Tuning a nanobody against an NFACT RNA-binding domain protein

A phenylalanine in a loop is the landmark of this site on an NFACT RNA-binding domain-containing protein from a viral metagenome. Just beyond it runs a strand of three isoleucines, with helices nearby. All structures and binding outcomes here are computational predictions, and none has been measured.

The target sequence is: MTFDYIFIIINIMTNFPTIIIGKNAKDNWRILEEACEDDLWFHVKDESSSYVIIENDYKTAITDEDIEEAAQICKQHSKLRDKKRVHINWLPVKYVKKGKMVGQAIMKKEPNTMRV

The starting nanobody is: QVQLQESGGGLVQAGGSLRLSCAASGNTSNIILMGWYRQAPGKERELVASILITGYAYYADSVKGRFTISRDNAKNTVYLQMNSLKPEDTAVYYCAASSGGSRINMRGPGDEYDYWGQGTQVTVSS

Here is the predicted structure of the unmutated complex.
């Protein structure tokens, strides 16, 4: 195992992944369109919210804690930010398609759900 | 529009402590990442510490164990407690904040931050 390989492993275990947050409905579609298939997409269930995307760079492990942090951020960028027990849907980007109206998303698969 | 106002800088002897504060005002509801950066004369601006709205914090290696970042979301204020100060910590310290629509990289050089304070001077004498 080379020094560079050991360094890469350590960085993966200690890094927080890069997160991207949509500014508005149009920007939500832009960041979804620019995202990679294995990036994770987050959205408040049944309400308008910013999209939140965790980038999967294949170098930074995405942990359950990272998923919880992204869900909390998604809630913070919604009308439900001051509510308890908000449900957040999340899926790999490859299962998310743009709908007919700007900012609308269609989930091609039953989403993962987290209450925050 | 978000305004950031730093306070708490000053002159201190090596081994001493200072506490910096950064109060955010204006349209602060979308701020998710705040951080402290510093720049010494003739050097590039560098990350000191950053903190998510959730309280998750990151520190540069040069300050780990000596500096603590914290956040009071009700006051929209971030703090930097600086202990065991060294002459090498002498710099202008800048508060920065990032909101929705930005790439959030807690370790980045600061290009993705939307808002910056004017800076506060910290001088550590021998």
């Amino acid at each position: 195992m080379t020094f560079d390989y050991i360094f890469i492993i350590i960085n993966i275990m200690t890094n927080f992944p890069t997160i991207i947050i949509g500014k508005n409905a149009k920007d939500n579609w832009r960041i979804l369109e620019e995202a990679c298939e294995d990036d994770l997409w987050f959205h408040v269930k049944d309400e308008s919210s910013s999209y939140v995307i965790i980038e999967n760079d294949y170098k930074t492990a995405i942990t359950d804690e990272d998923i919880e942090e992204a869900a909390q951020i998604c809630k913070q960028h919604s009308k439900l930010r001051d509510k308890k027990r908000v449900h957040i849907n999340w899926l790999p980007v490859k299962y998310v398609k743009k709908g007919k109206m700007v900012g609308q998303a269609i989930m091609k698969k039953e989403p993962n759900t987290m209450r925050v | 529009q978000v305004q950031l106002q730093e306070s708490g800088g000053g002159l201190v002897q090596a081994g001493g402590s200072l506490r910096l504060s950064c109060a955010a005002s204006g349209n602060t509801s979308n701020i998710i990442l705040m951080g402290w950066y510093r720049q010494a004369p003739g050097k590039e601006r560098e990350l000191v510490a950053s903190i998510l709205i959730t309280g998750y914090a990151y520190y540069a290696d040069s300050v780990k164990g000596r500096f603590t970042i914290s956040r009071d979301n009700a006051k929209n204020t971030v703090y930097l407690q600086m202990n065991s100060l060294k002459p090498e910590d002498t710099a202008v310290y800048y508060c920065a904040a990032s909101s929705g629509g930005s790439r959030i990289n807690m370790r980045g050089p600061g290009d993705e931050y939307d808002y910056w304070g004017q800076g506060t001077q910290v001088t550590v004498s021998s």

Numbering is sequential along each chain, with no antibody scheme. The binder's CDR1 rests Ile32 against target Ile21 and His77. In CDR2, Leu52 and Tyr56 meet target Phe16, and Thr54 hydrogen-bonds to target Glu69. In CDR3, Arg103 forms a salt bridge with target Glu55, Ile104 pairs backbones with target Ile19, and Met106 leans on target Phe16. Each variant changes the current lead, the best binder so far, and is compared with it.

Ile32Thr/Leu52Ile/Ile104Asn weakens predicted affinity, and the variant has no reliable pose. Two isoleucines become polar, one against target Ile21 and one beside target Ile19, while a β-branched residue replaces the leucine on target Phe16. Lost hydrophobic contact is a plausible cause, though the changes cannot be separated.

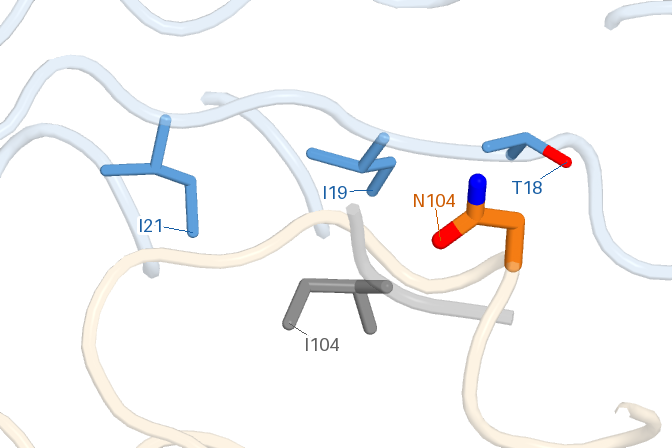
Ile104Asn laid onto the earlier pose near target Thr18, Ile19 and Ile21, with the old side chain gray, the new one orange and target residues blue. Each close-up shows one of several predicted models, with close polar atoms joined by dashes; some don't hold up in repeat predictions, and the text doesn't count them.

The binder bearing Tyr56His/Ile104Thr is predicted to underperform the current lead, again with an uncertain pose. Histidine offers a smaller, more polar ring to target Phe16 and Glu69. Threonine keeps isoleucine's branching but brings a hydroxyl to the greasy target strand, which may suit it poorly.

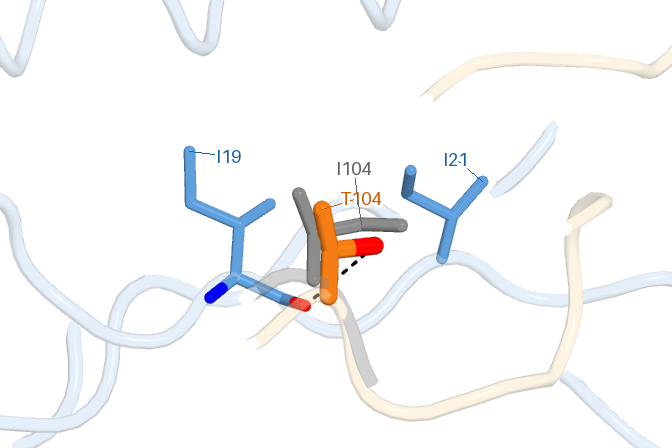
Ile104Thr beside target Ile19 and Ile21.

Tyr56Met/Glu112Tyr is likely a large improvement and becomes the current lead. Flexible Met56 keeps the tyrosine's contacts with target Phe16 and Glu69. In CDR3, Tyr112 grazes target Thr18, where glutamate had no steady partner. Elsewhere, the Gly101 backbone gains a hydrogen bond to target Arg30, Arg103 reaches target Ile20, and Asn105 hydrogen-bonds to target Thr18. The benefit may come from a better-seated CDR3, but neither change can claim it alone.

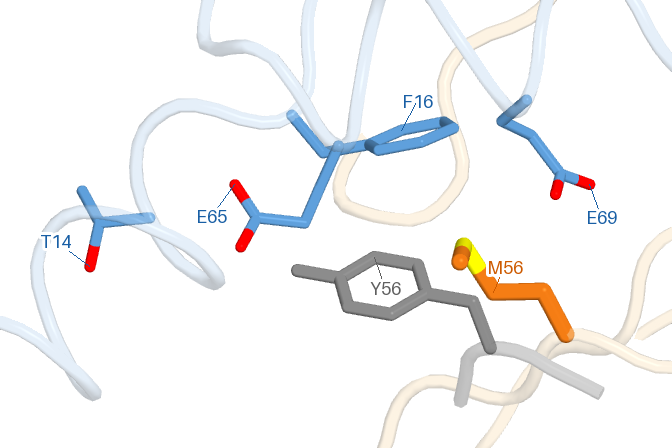
Tyr56Met among target Thr14, Phe16, Glu65 and Glu69.

Predicted binding by the Met56Phe/Ile104Leu/Met106Trp variant trails far behind the current lead, and no dependable pose emerges. Both methionines on target Phe16 become rigid rings, which could crowd it. Leucine also removes the strand-favoring β-branch opposite target Ile19.

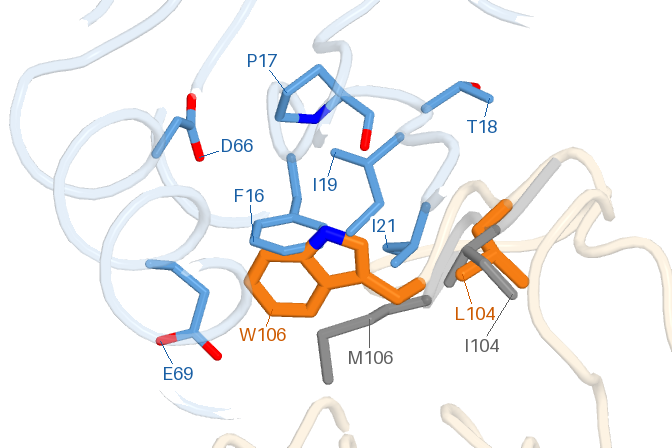
Ile104Leu and Met106Trp laid onto the earlier pose, around target Phe16, Ile19 and Ile21.

The complex with Ile32Gly/Ser102Leu is likely much looser, and its geometry is unresolved. Glycine removes the side chain that covered target Ile21. Ser102 only brushed the target's three isoleucines, and although leucine matches their chemistry, there may be no room for it.

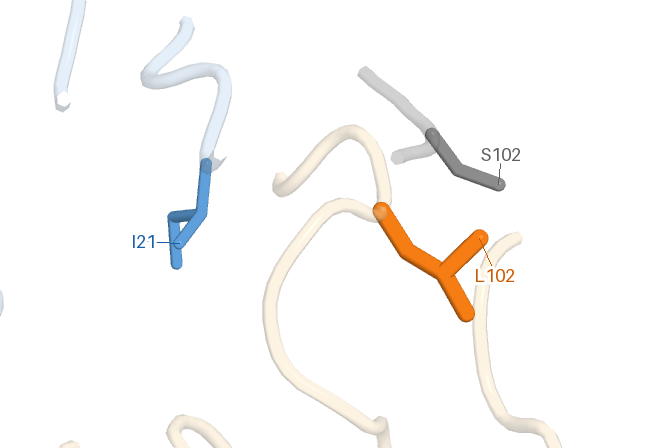
Ser102Leu near target Ile21.

Gly100Glu/Arg107Lys improves predicted affinity and is carried forward. In CDR3, Gly100 hardly reached target Ile21 and Lys23, whereas glutamate lies against both, perhaps helped by the lysine's opposite charge. Lys107 trades arginine's contact and hydrogen bond with target Thr14 for packing on target Phe16, and Met56 now touches that threonine. Either change could be responsible.

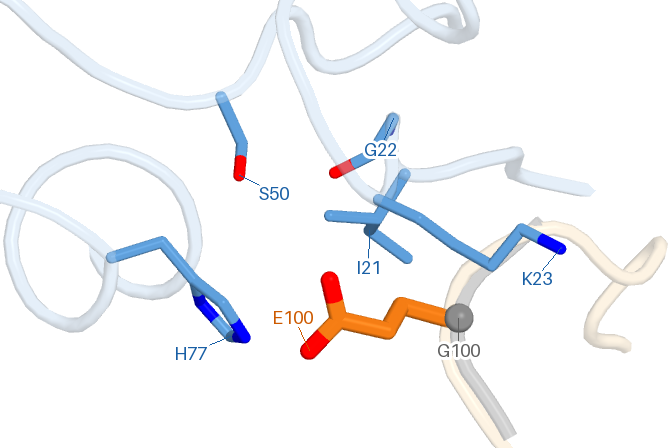
Gly100Glu with target Ile21, Lys23 and His77.

The binder bearing Met56Ser/Ile104Val is expected to perform like the current lead, which stays. Serine gives up packing on target Thr14, Phe16, Glu65 and Glu69 but hydrogen-bonds to the last of these, possibly an even trade. Valine, still nonpolar and β-branched, preserves both backbone pairing and packing with target Ile19.

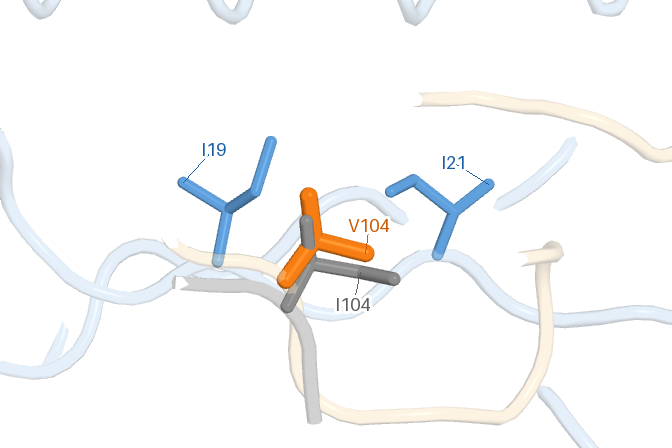
Ile104Val beside target Ile19 and Ile21.

Leu52Val/Tyr58Phe/Gly101Val is likely a severe setback, with no trustworthy pose. Valine shortens the side chain now resting on target Glu69, and CDR2's Tyr58 loses its hydroxyl beside target Phe16. Gly101 is a natural suspect: its backbone hydrogen-bonds to target Ile21 and Arg30, and a branched side chain could obstruct so close an approach.

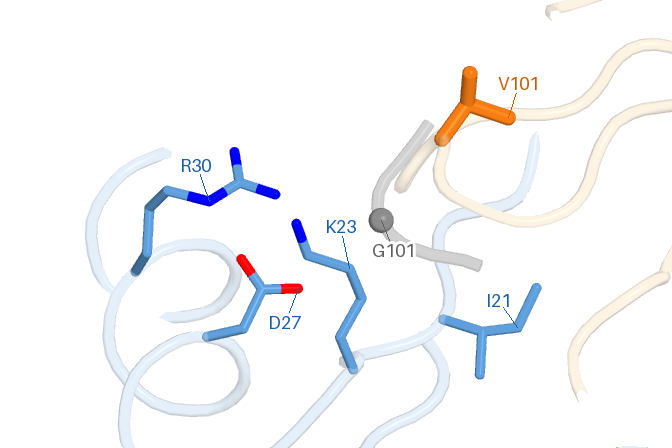
Gly101Val laid onto the earlier pose, near target Ile21, Lys23, Asp27 and Arg30.

Modelled binding by the Ile104Val/Met106Ala/Lys107Arg variant falls far short of the current lead. Val104 keeps its hold on target Ile19, while Arg107 leaves target Phe16 to hydrogen-bond with target Asn15. Ala106 still touches the phenylalanine, but with only a methyl group. Since Val104 was tolerated before and Arg107 served in earlier leads, shrinking Met106 is the likeliest cause.

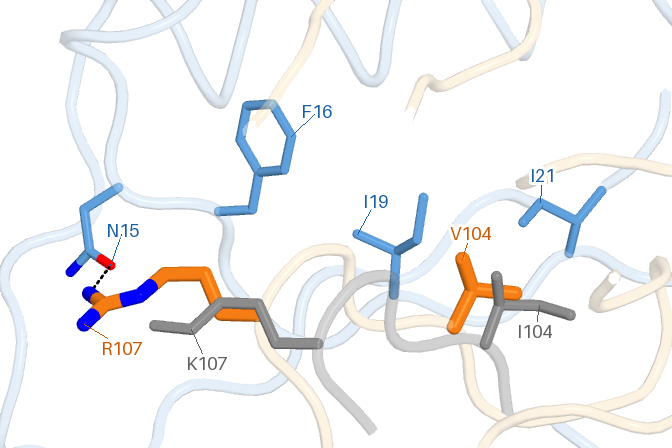
Ile104Val and Lys107Arg with target Asn15, Phe16, Ile19 and Ile21.

The complex with Ser99Ala/Glu100Met/Lys107Arg is likely tighter, making this variant the current lead. CDR3 position 99 has no steady target contact before or after. Arg107 lies on target Phe16 as lysine did, and Met56 lets go of target Thr14. Met100 retains target Ile21 and Lys23 and adds target His77, suggesting that reach and nonpolar surface matter more here than charge.

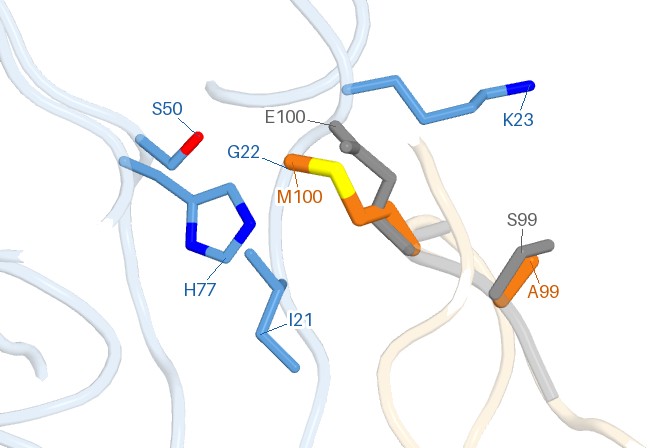
Glu100Met and Ser99Ala near target Ile21, Lys23 and His77.

Ile32Gln/Leu52Arg/Asn105Gln sharply weakens predicted affinity, and the binder shifts on the target. Gln32 still meets target Ile21, but Arg52 only skims target Glu69 and nearby isoleucines, forming no salt bridge. Gln105 loses the hydrogen bond to target Thr18. Met56 and Met106 slip off target Phe16, and Ile104 stops packing on target Ile19. The longer polar side chains may be prying the hydrophobic core apart.

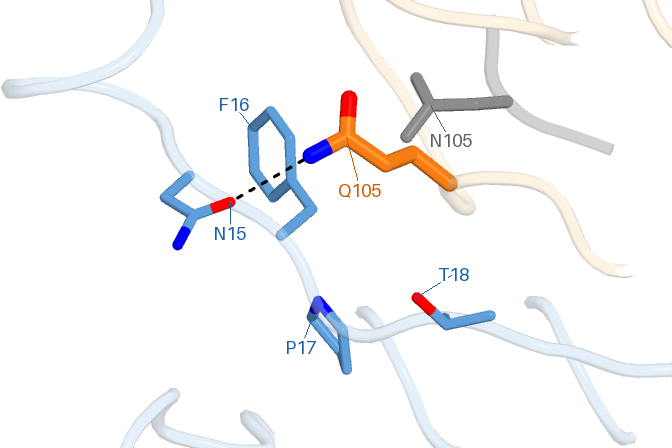
Asn105Gln near target Phe16, Pro17 and Thr18, with the old binder laid onto the new pose.

The binder bearing Ile32Asn/Met106Leu is predicted to do worse than the current lead. Asn32 stays on target Ile21 and adds a hydrogen bond to target His77, while Leu106 stays on target Phe16. Thr54 gains target Gln72 and Ile73, and Asn105 bonds to the target Phe16 backbone. These contacts do not explain the decline, though burying an amide against isoleucine can be costly.

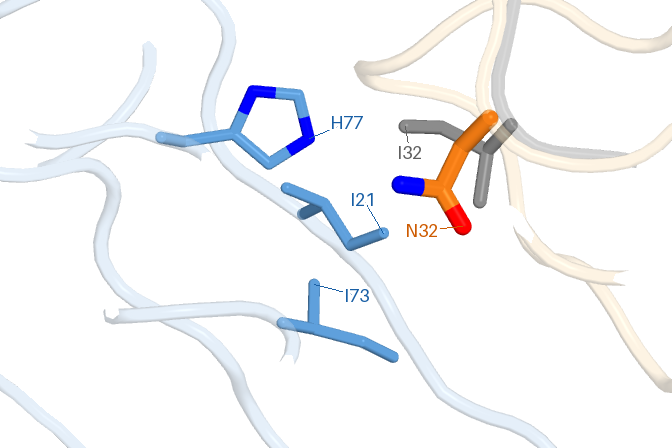
Ile32Asn among target Ile21, Ile73 and His77.

Ile53Leu/Asn105Lys is likely a wash and is not kept. In CDR2, Leu53 settles against target Gln76 and His77, which isoleucine scarcely reached. Lys105 keeps a hydrogen bond to target Thr18 and adds packing and a backbone bond at target Phe16. Met106 moves to target Pro17 and Ile19, but both it and Met56 leave the phenylalanine, so gains and losses may cancel.

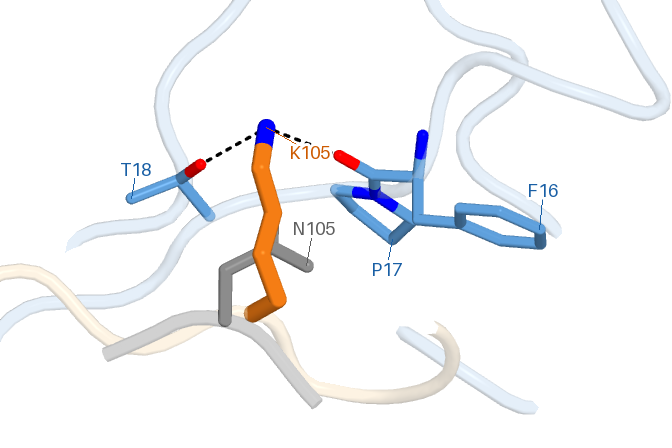
Asn105Lys with target Phe16, Pro17 and Thr18.

Predicted binding by the Met56Tyr/Tyr112Glu variant resembles that of the current lead, which stays. Tyr56 meets target Phe16 and Glu69 as methionine did, while target Thr18 loses its light touch from position 112 and its hydrogen bond from Asn105. This undoes the earlier large improvement's two changes at no clear cost. A change's value evidently depends on its background, and perhaps Met100 now steadies CDR3.

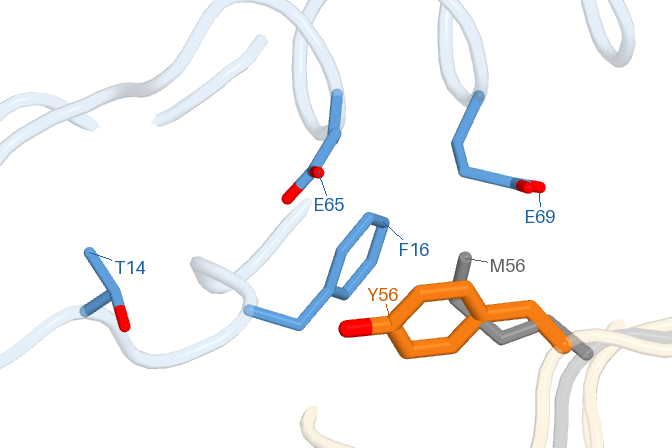
Met56Tyr among target Thr14, Phe16, Glu65 and Glu69.

The complex with Arg103Lys/Arg107Phe is likely about as tight as with the current lead, so neither change is adopted. Lys103 preserves the salt bridge to target Glu55 and the packing on target Thr18 and Ile20, so either cation seems to serve. Phe107 keeps target Phe16 and adds target Asn15, with no evident gain.

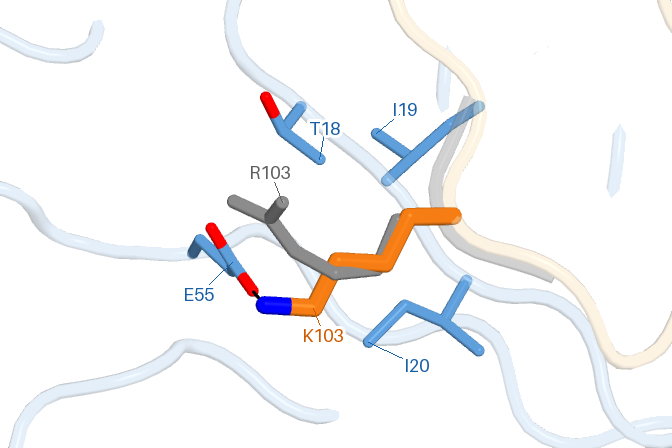
Arg103Lys with target Thr18, Ile19, Ile20 and Glu55.

The best design carries Tyr56Met/Ser99Ala/Gly100Met/Glu112Tyr relative to the start. It has a confidently modelled interface and is predicted to bind far better.

Its sequence is: QVQLQESGGGLVQAGGSLRLSCAASGNTSNIILMGWYRQAPGKERELVASILITGMAYYADSVKGRFTISRDNAKNTVYLQMNSLKPEDTAVYYCAASAMGSRINMRGPGDYYDYWGQGTQVTVSS

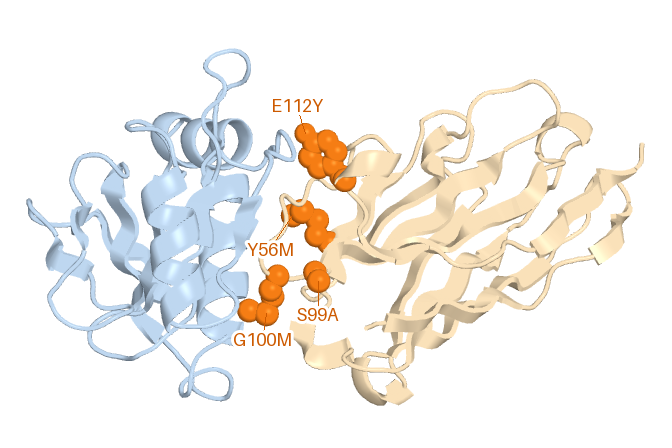
The final complex, with the target pale blue, the binder pale orange and side chains that differ from the start as orange spheres.

The predictions favor a binder that runs CDR3 along the target's isoleucine strand and surrounds target Phe16. Along the strand, they favor a long side chain such as methionine at 100, glycine at 101, a small residue at 102, a cation at 103 for target Glu55, and isoleucine or valine at 104. Around target Phe16, they favor keeping Met106 and Tyr58, while positions 56 and 107 accept several chemistries. Ile32 covers target Ile21, Leu52 and Thr54 hold target Glu69, and asparagine or lysine at 105 bonds to target Thr18.

They disfavor polar residues at 32 and 104, added bulk at 101 and 102, and replacing Leu52 or Met106. Each warning rests on changes made in combination, so treat it as an inference.